Client: My target is a SpoIIAA family protein from Shewanella, with this sequence: MITLTPQGNTLSVAGRLDAAVVKQLWPEVATLVPADTSCLDLRQLSYSDSAGVAFLLELWQRAHSRGQSITLMSPSPQLGKLIALYDLEAFFVEEA

The starting design is an antibody Fv: VH: QITLKESGPTLVKPTQTLTLTCTFSGFSLSNRYVYDSWIRQPPGKALEWLASILLEHPKNYNPSLKSRLTVTKDTSKNQVVLTMTNMDPVDTATYYCARLENMTFDYWGQGTLVTVSS VL: DIQMTQSPSSLSTSVGDRVTITCRASQDISSYLAWYQQKPGKAPKLLIYDASSLQSGVASRFSGSGSGTDFTFTISSLQPEDVATYFCQQWYYSPLTFGQGTKLEIK

In silico complex, binder last:
């Protein structure tokens, strides 16, 4: 289960993002990120599998295709290992 | 102000189905980023998460109780309904509805005590 | 399911004293832990999120610390209105689970 919490221009993602959660959220994928969001804060995304990472990139790509620049920020240590494994560092910001 | 209120029966017989309603005031359940949750507290025991529901998305149930639980949302009445089948005396508890935001429960109802007894 | 074990189960102390309550998770939950206060006859109130972050509108005498499996909740100077039961909650694993609570009383 994950929660999505809008706060200003940031969408905070908290919980566990696996293939099952991705399947549940997929019907909303086109509109899940608010139009005024500039940052997905991943600090509280405690777990992801490869489907979860792909879903984050899908959210990023859909936003950018509609002219909305978003940053994927502060991946957890567990997510960071997947990012390194798949050479996806260019999509994520390791900011504190 | 945001308030939540539980309503339903306070006495249920074993094997019966419990139906509880959570009514929200001060915000709309059509908000796609708001989760409603049900949590219970047996007398003298820990809180137990039962279920959470998002308006347009699936229901999340405690796996140990999933076969007995149904949660539904009625946005026109600003209400969430919990149904729990095959009630047993061990299900005696105070039942709360609460808002789940950022994986924590920031607003709670007052709770309603449900006693399961012959 | 992740078991959350609180210690002590009850505590009786004096106004002005420092209060410390611990919560231990059965597995590593990083810092994904919250603390709640439940006053007699009332619903729980969120005090601390992310192990150490103070919820808006909560008095600064409340604090939390820890990561991994061992977490600490502290009241720096006990006030009469702090008579309550205190619970931890983890959200690293599903299902969401709570500690059994620590009942705090004034001598």
């Amino acid at each position: 289960m994950i929660t999505l919490t809008p706060q200003g221009n940031t969408l905070s993602v908290a919980g566990r993002l696996d293939a099952a959660v991705v399947k549940q959220l997929w019907p909303e994928v086109a509109t899940l990120v608010p139009a005024d969001t500039s940052c997905l804060d991943l600090r509280q995304l405690s777990y992801s599998d490869s489907a979860g990472v792909a879903f984050l990139l899908e959210l990023w790509q859909r936003a950018h295709s509609r002219g909305q620049s978003i940053t994927l920020m502060s991946p957890s240590p567990q997510l960071g290992k997947l990012i390194a494994l798949y050479d996806l560092e260019a999509f994520f910001v390791e900011e504190a | 102000q945001i308030t939540l209120k539980e309503s339903g029966p306070t006495l249920v017989k074993p094997t019966q189905t419990l139906t509880l309603t959570c009514t929200f005031s001060g915000f709309s359940l059509s908000n796609r980023y708001v989760y409603d949750s049900w949590i219970r507290q047996p007398p003298g025991k820990a809180l137990e998460w039962l279920a959470s529901i998002l308006l347009e998305h699936p229901k999340n149930y405690n796996p140990s109780l999933k076969s007995r639980l149904t949660v539904t949302k009625d946005t026109s009445k600003n209400q969430v309904v919990l149904t729990m089948t095959n009630m047993d005396p061990v299900d005696t508890a105070t039942y709360y509805c609460a808002r789940l935001e950022n994986m924590t429960f920031d607003y709670w109802g007052q709770g309603t005590l449900v006693t399961v007894s012959s | 399911d992740i078991q959350m074990t609180q210690s002590p189960s009850s505590l009786s102390t004096s106004v002005g004293d420092r209060v410390t309550i611990t919560c231990r998770a059965s597995q590593d939950i990083s810092s994904y832990l919250a603390w709640y206060q439940q006053k007699p006859g009332k619903a729980p109130k969120l005090l601390i999120y992310d192990a150490s972050s103070l919820q808006s509108g909560v008095a600064s005498r409340f604090s939390g610390s820890g990561s991994g499996t061992d977490f600490t909740f502290t009241i720096s100077s006990l006030q009469p209105e702090d008579v309550a039961t205190y619970f931890c909650q983890q959200w690293y694993y599903s299902p969401l689970t709570f500690g059994q609570g620590t009942k705090l009383e004034i001598k």

How does it sit on the target?

Consultant: The structures and binding effects I describe may be plausible, but all are computed, not measured. H: and L: mark the binder's heavy and light chains, target residues have no prefix, and numbering is sequential along each chain.

The binder gathers around the target's N-terminus. In CDR-H3, H:M103 lies against M1, I2, T3, A14 and G15, while H:W49, H:N60, H:L100 and L:L96 also surround M1. CDR-H1 reaches E28, T31 and a nonpolar patch around L4. The light chain meets R16 and the loop from R43 to S46.

Client: Is H:H57I+H:M103L likely to hurt the interaction?

Consultant: Yes, it is predicted to hurt. H:H57 in CDR-H2 only grazes Q24 and E28, whereas H:M103 packs broadly and forms a backbone hydrogen bond to T3. The variant has no reliable pose, so its contacts are unknown. Branched leucine may fit poorly where flexible methionine sits, but either replacement could be responsible.

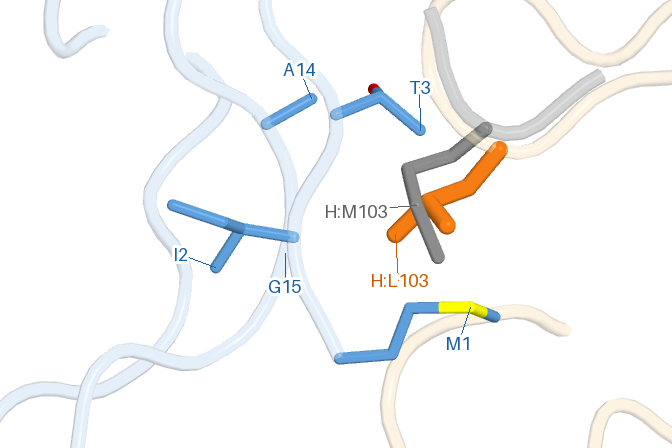
H:M103L beside M1, I2, T3, A14 and G15, with the old side chain gray, the new one orange and target residues blue. Each close-up shows one of several predicted models, with close polar atoms joined by dashes; only those that persist from model to model count as bonds in the text.

Client: Does H:R32W+L:Y32I leave binding intact?

Consultant: No, it impairs predicted binding. H:R32 forms a salt bridge with E28 and a hydrogen bond to T31. L:Y32, in CDR-L1, bonds to the R43 backbone and rests against Q44 and S46. This variant cannot be placed with confidence either. Tryptophan lacks the charge and isoleucine the hydroxyl, so either loss might matter.

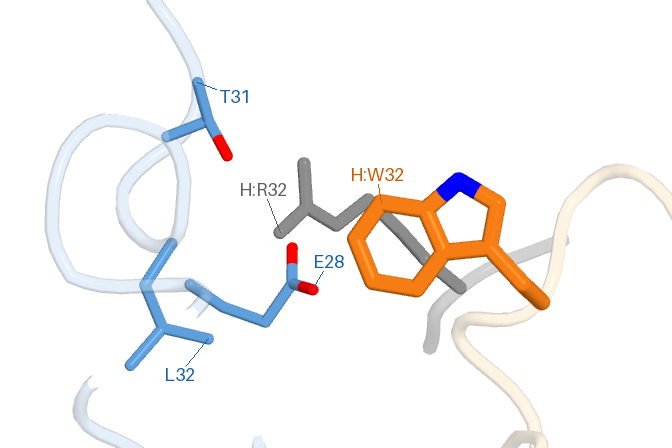
H:R32W, overlaid on the earlier design's pose, with E28, T31 and L32.

Client: For L:S94D, which way does binding move, if at all?

Consultant: Upward: predicted binding improves. The serine in CDR-L3 has no lasting target contact, while aspartate hydrogen-bonds to the M1 backbone. A carboxylate reaches farther and is a good acceptor, which probably helps secure the end of the target chain. This variant becomes the current lead.

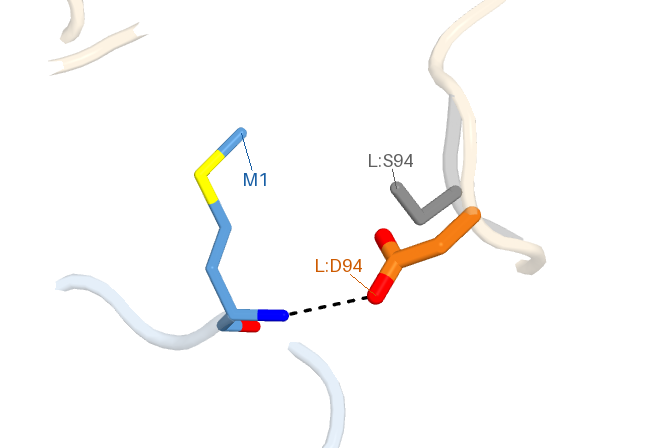
L:S94D beside the target's M1.

Client: Does H:S52I+H:M103R weaken or strengthen the current lead's grip?

Consultant: It weakens the predicted grip greatly. H:S52 in CDR-H2 touches M1, and H:M103 occupies its site between the N-terminus, A14 and G15. No dependable pose emerges for the variant. Burying arginine's charge there could be costly, and isoleucine could crowd M1, but their effects cannot be separated.

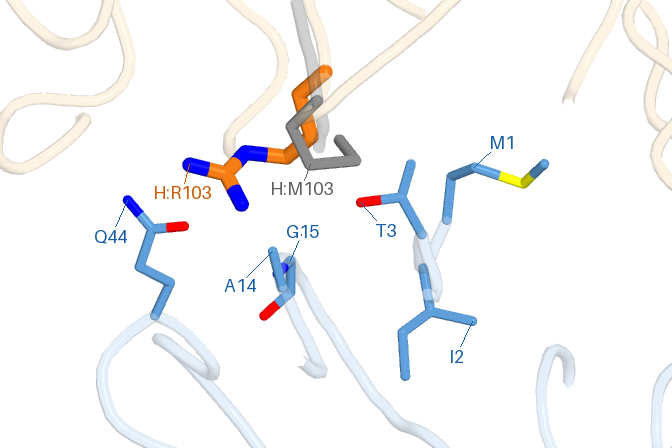
H:M103R with M1, I2, T3, A14, G15 and Q44.

Client: Is H:P58L+L:Y93D likely to hurt the interaction?

Consultant: No, it is predicted to help. In CDR-H2, H:L58 rests on Q24 and L25, as the proline does. L:Y93 only brushes R16, whereas L:D93 packs against it and forms a salt bridge. Elsewhere, H:H57 gains contacts with P27 and E28, and L:W91 leaves A14 and G15. Better packing on the helix or the charge pairing could contribute. Both replacements join L:S94D in the current lead.

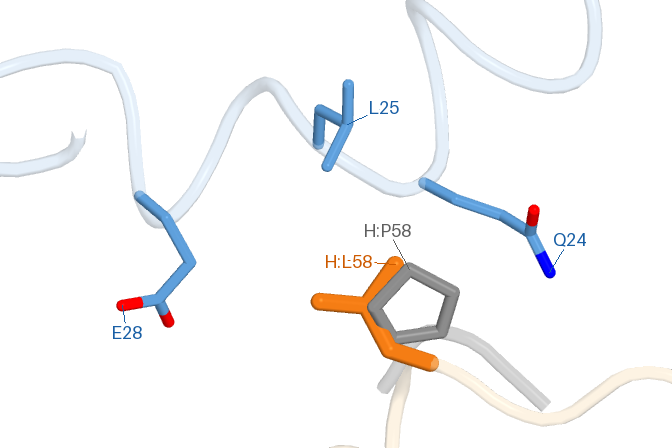
H:P58L with Q24, L25 and E28.

Client: Does H:R32K leave binding intact?

Consultant: Yes, predicted binding is essentially untouched. Lysine gives up the salt bridge to E28, but keeps a hydrogen bond to T31 and adds one to its backbone. The exchange may roughly balance. The current lead keeps arginine.

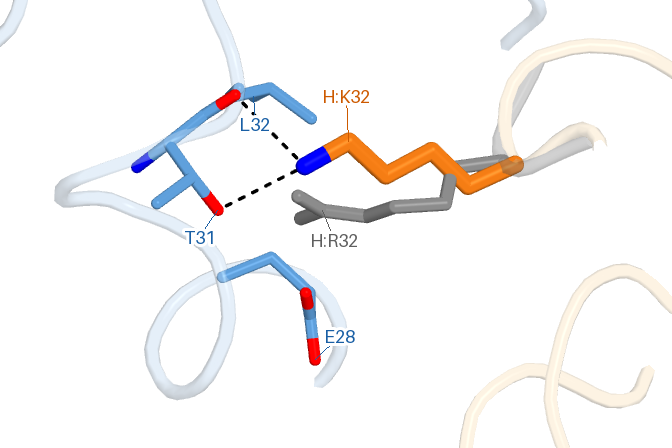
H:R32K with E28, T31 and L32.

Client: For H:L100Q+H:M103T, what is the direction of any change?

Consultant: Downward: modelled binding deteriorates. H:L100 packs against M1 and T3, which glutamine hardly reaches. H:T103 retains only the packing on T3, without the backbone hydrogen bond. H:Y35, H:H57 and H:E101 also lose contacts. Together, these more polar side chains seem to leave CDR-H3 loosely seated.

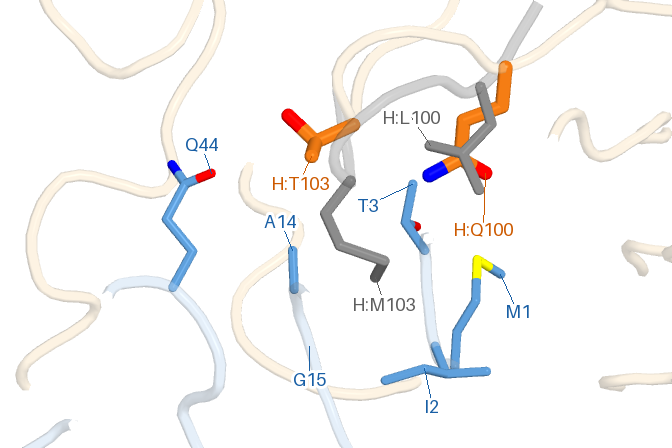
H:L100Q+H:M103T with M1, I2, T3, A14, G15 and Q44.

Client: Does H:M103S alone weaken or strengthen the grip?

Consultant: It weakens the computed grip sharply. Serine keeps the backbone hydrogen bond to T3 but loses all of methionine's packing, and neighbouring H:N102 loses its bond to S12. This single replacement suggests that the backbone bond is not enough, and that the site needs a long nonpolar side chain to fill it.

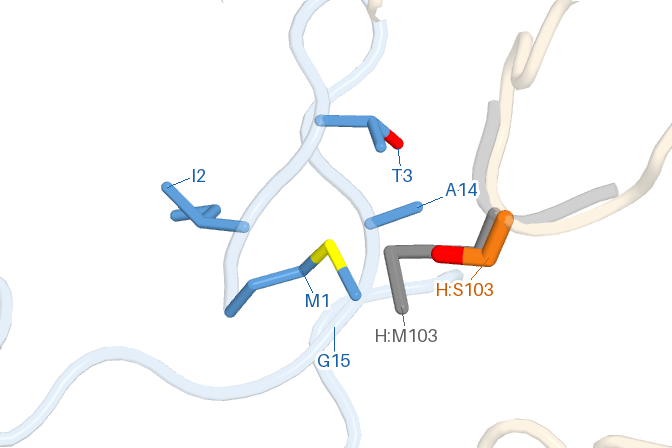
H:M103S with M1, I2, T3, A14 and G15.

Client: Is H:Y33N likely to hurt the interaction?

Consultant: Yes, it is expected to hurt. This CDR-H1 tyrosine lies across L4, P6, L11 and P34 and hydrogen-bonds to the L32 backbone. Asparagine touches only P6. It is probably too short and polar to cover a patch of leucines and prolines.

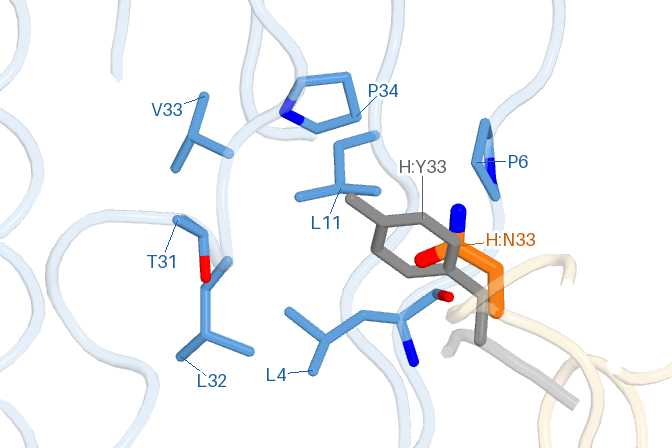
H:Y33N with L4, P6, L11, L32 and P34.

Client: Does H:N60R leave binding intact?

Consultant: No, it severely impairs predicted binding. Both residues touch M1 from CDR-H2, but with arginine, H:H57 comes away from P27 and H:K59 loses its backbone hydrogen bond to Q24. The long, charged side chain may fit only by disturbing the loop.

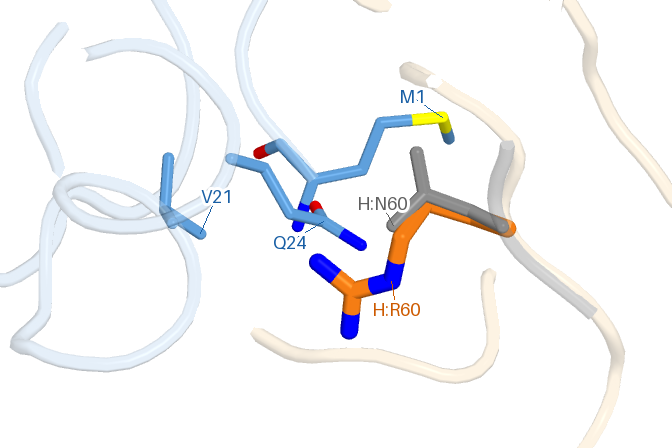
H:N60R with M1, V21 and Q24.

Client: For L:Y49F, which way does binding move, if at all?

Consultant: Essentially no change is predicted. This framework tyrosine just grazes Q44, and phenylalanine makes no persistent contact. The hydroxyl appears to add little at the rim of the interface. The current lead stays as it is.

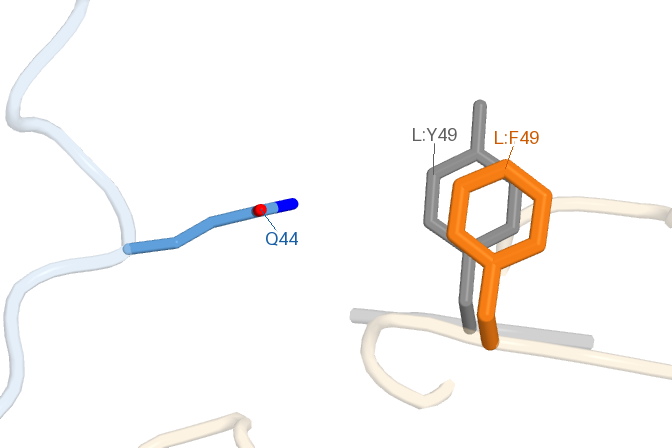
L:Y49F beside the target's Q44.

Client: Does H:L55H+H:N60M weaken or strengthen the grip?

Consultant: It weakens the predicted grip. In CDR-H2, H:H55 keeps leucine's packing on E28 and adds a hydrogen bond, while H:M60 still touches M1. However, H:H57 loses its contacts with P27 and E28. The new bond may simply displace an existing one, though the decline cannot be assigned to either replacement alone.

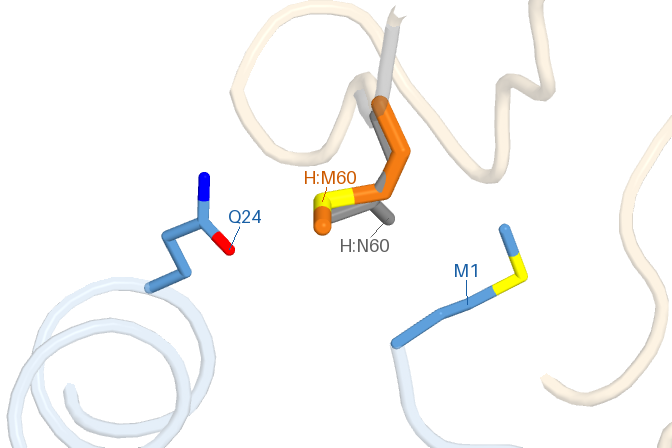
H:N60M with M1 and Q24.

Client: Is L:Y92H likely to hurt the interaction?

Consultant: No, it is predicted to stay about the same. Histidine preserves this CDR-L3 position's packing and backbone hydrogen bond with S46. The backbone bond to R16 goes, as does the packing of L:D93 on R16, apparently at little cost. A smaller ring seems sufficient, but the current lead retains tyrosine.

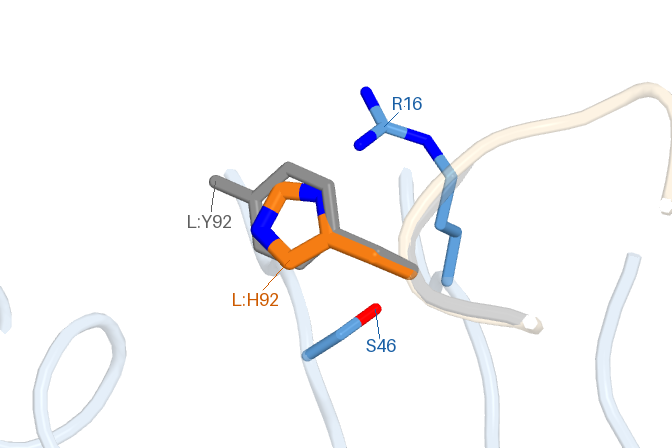
L:Y92H with R16 and S46.

Client: Does H:Y35Q leave binding intact?

Consultant: Yes, and it improves predicted binding. The CDR-H1 tyrosine packs against M1 and T3 and hydrogen-bonds to the I2 backbone. Glutamine keeps that bond without the packing, and H:R32 gains a bond to the T31 backbone. A slimmer, flexible side chain may let the loop settle better, though the contacts do not establish that. H:Y35Q joins the current lead.

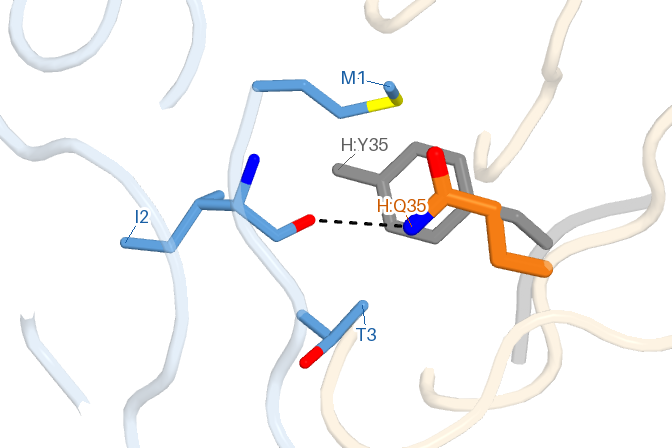
H:Y35Q with M1, I2 and T3.

Client: For H:N60L, what is the direction of any change?

Consultant: Steeply downward: computed binding deteriorates. Leucine touches M1 as asparagine does, and H:S52 gains contact there too. Yet H:M103 loses its backbone bond to T3, and L:Y32 loses its hold on R43 and Q44. Leucine is close to asparagine in size, so shape or polarity may matter for seating the target.

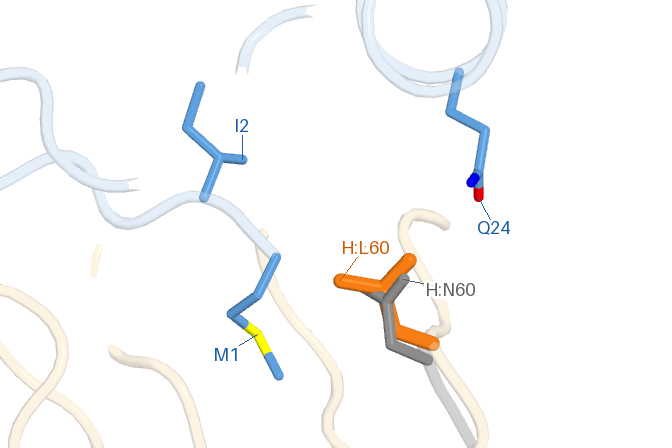
H:N60L with M1, I2 and Q24.

Client: Does H:H57Y+L:L96F weaken or strengthen the grip?

Consultant: It greatly weakens the modelled grip. In the current lead, H:H57 only skims Q24 and E28, while tyrosine hydrogen-bonds to E28. In CDR-L3, L:F96 touches M1 as leucine does, and H:S52 also picks up M1. These contacts do not explain the decline. Crowding by either larger side chain is one possibility.

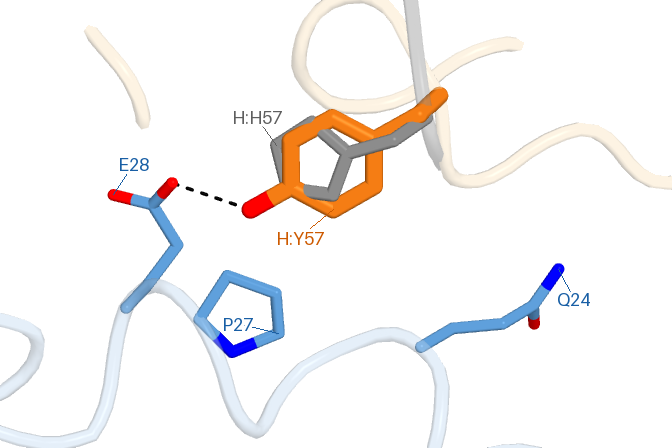
H:H57Y with Q24, P27 and E28.

Client: Is L:D93G likely to hurt the interaction?

Consultant: No, it is expected to stay much the same. Glycine loses the salt bridge and most contact with R16, while H:L54 gains packing on I2. Either that compensates, or the salt bridge is worth little, as is common near solvent. This cautions against crediting the bridge for the earlier paired gain. The current lead keeps aspartate.

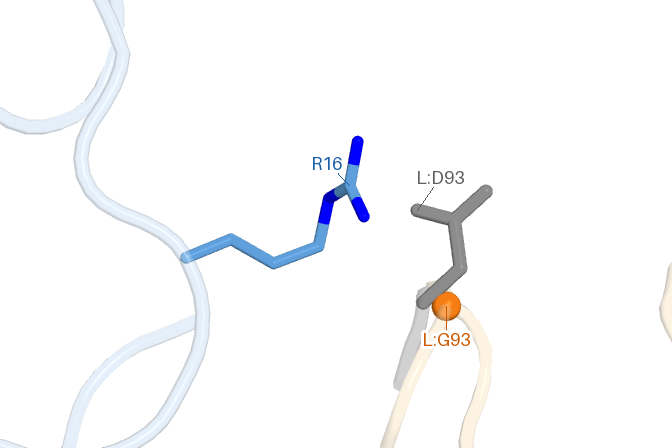
L:D93G beside the target's R16.

Client: Which design ranks best overall?

Consultant: The one carrying H:Y35Q+H:P58L+L:Y93D+L:S94D. Its predicted binding is far better than the starting design's, and its interface is modelled with confidence.

Its sequence is: VH: QITLKESGPTLVKPTQTLTLTCTFSGFSLSNRYVQDSWIRQPPGKALEWLASILLEHLKNYNPSLKSRLTVTKDTSKNQVVLTMTNMDPVDTATYYCARLENMTFDYWGQGTLVTVSS VL: DIQMTQSPSSLSTSVGDRVTITCRASQDISSYLAWYQQKPGKAPKLLIYDASSLQSGVASRFSGSGSGTDFTFTISSLQPEDVATYFCQQWYDDPLTFGQGTKLEIK

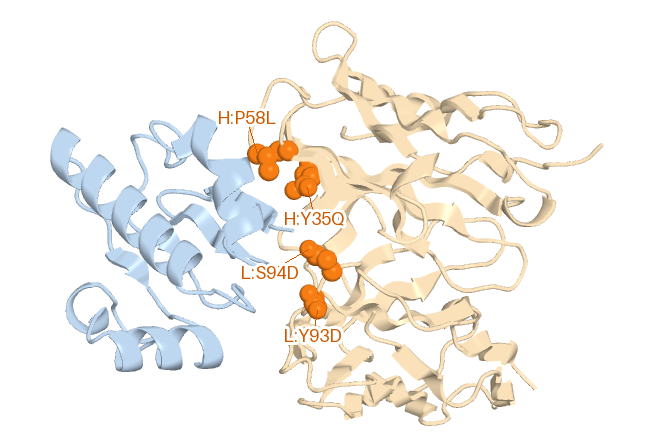
The whole final complex, with the target pale blue, the binder pale orange and the side chains that differ from the start as orange spheres.

Client: What does this target want from a binder?

Consultant: The predictions favor a close fit around its N-terminus. That means long, flexible, nonpolar H:M103 against M1 through T3, A14 and G15, and small, polar H:N60 beside M1. They also favor hydrogen-bond partners for the backbone there, with L:D94 at M1 and H:Q35 at I2, and aromatic H:Y33 over the leucine and proline patch.

H:L58 on the helix and L:D93 at R16 are favored as a pair, although glycine can stand in for the aspartate. H:L100, L:L96 and L:Y32 seem worth keeping, on the weaker evidence of paired replacements. There is room for lysine at H:R32, phenylalanine at L:Y49 and histidine at L:Y92.

The predictions argue against shrinking H:Y33, putting a long or nonpolar side chain at H:N60, or giving up H:M103, since every variant lacking that methionine ranks lower. Added contacts around M1 are no guarantee of better predicted binding, so judge each replacement by what happens across the whole interface.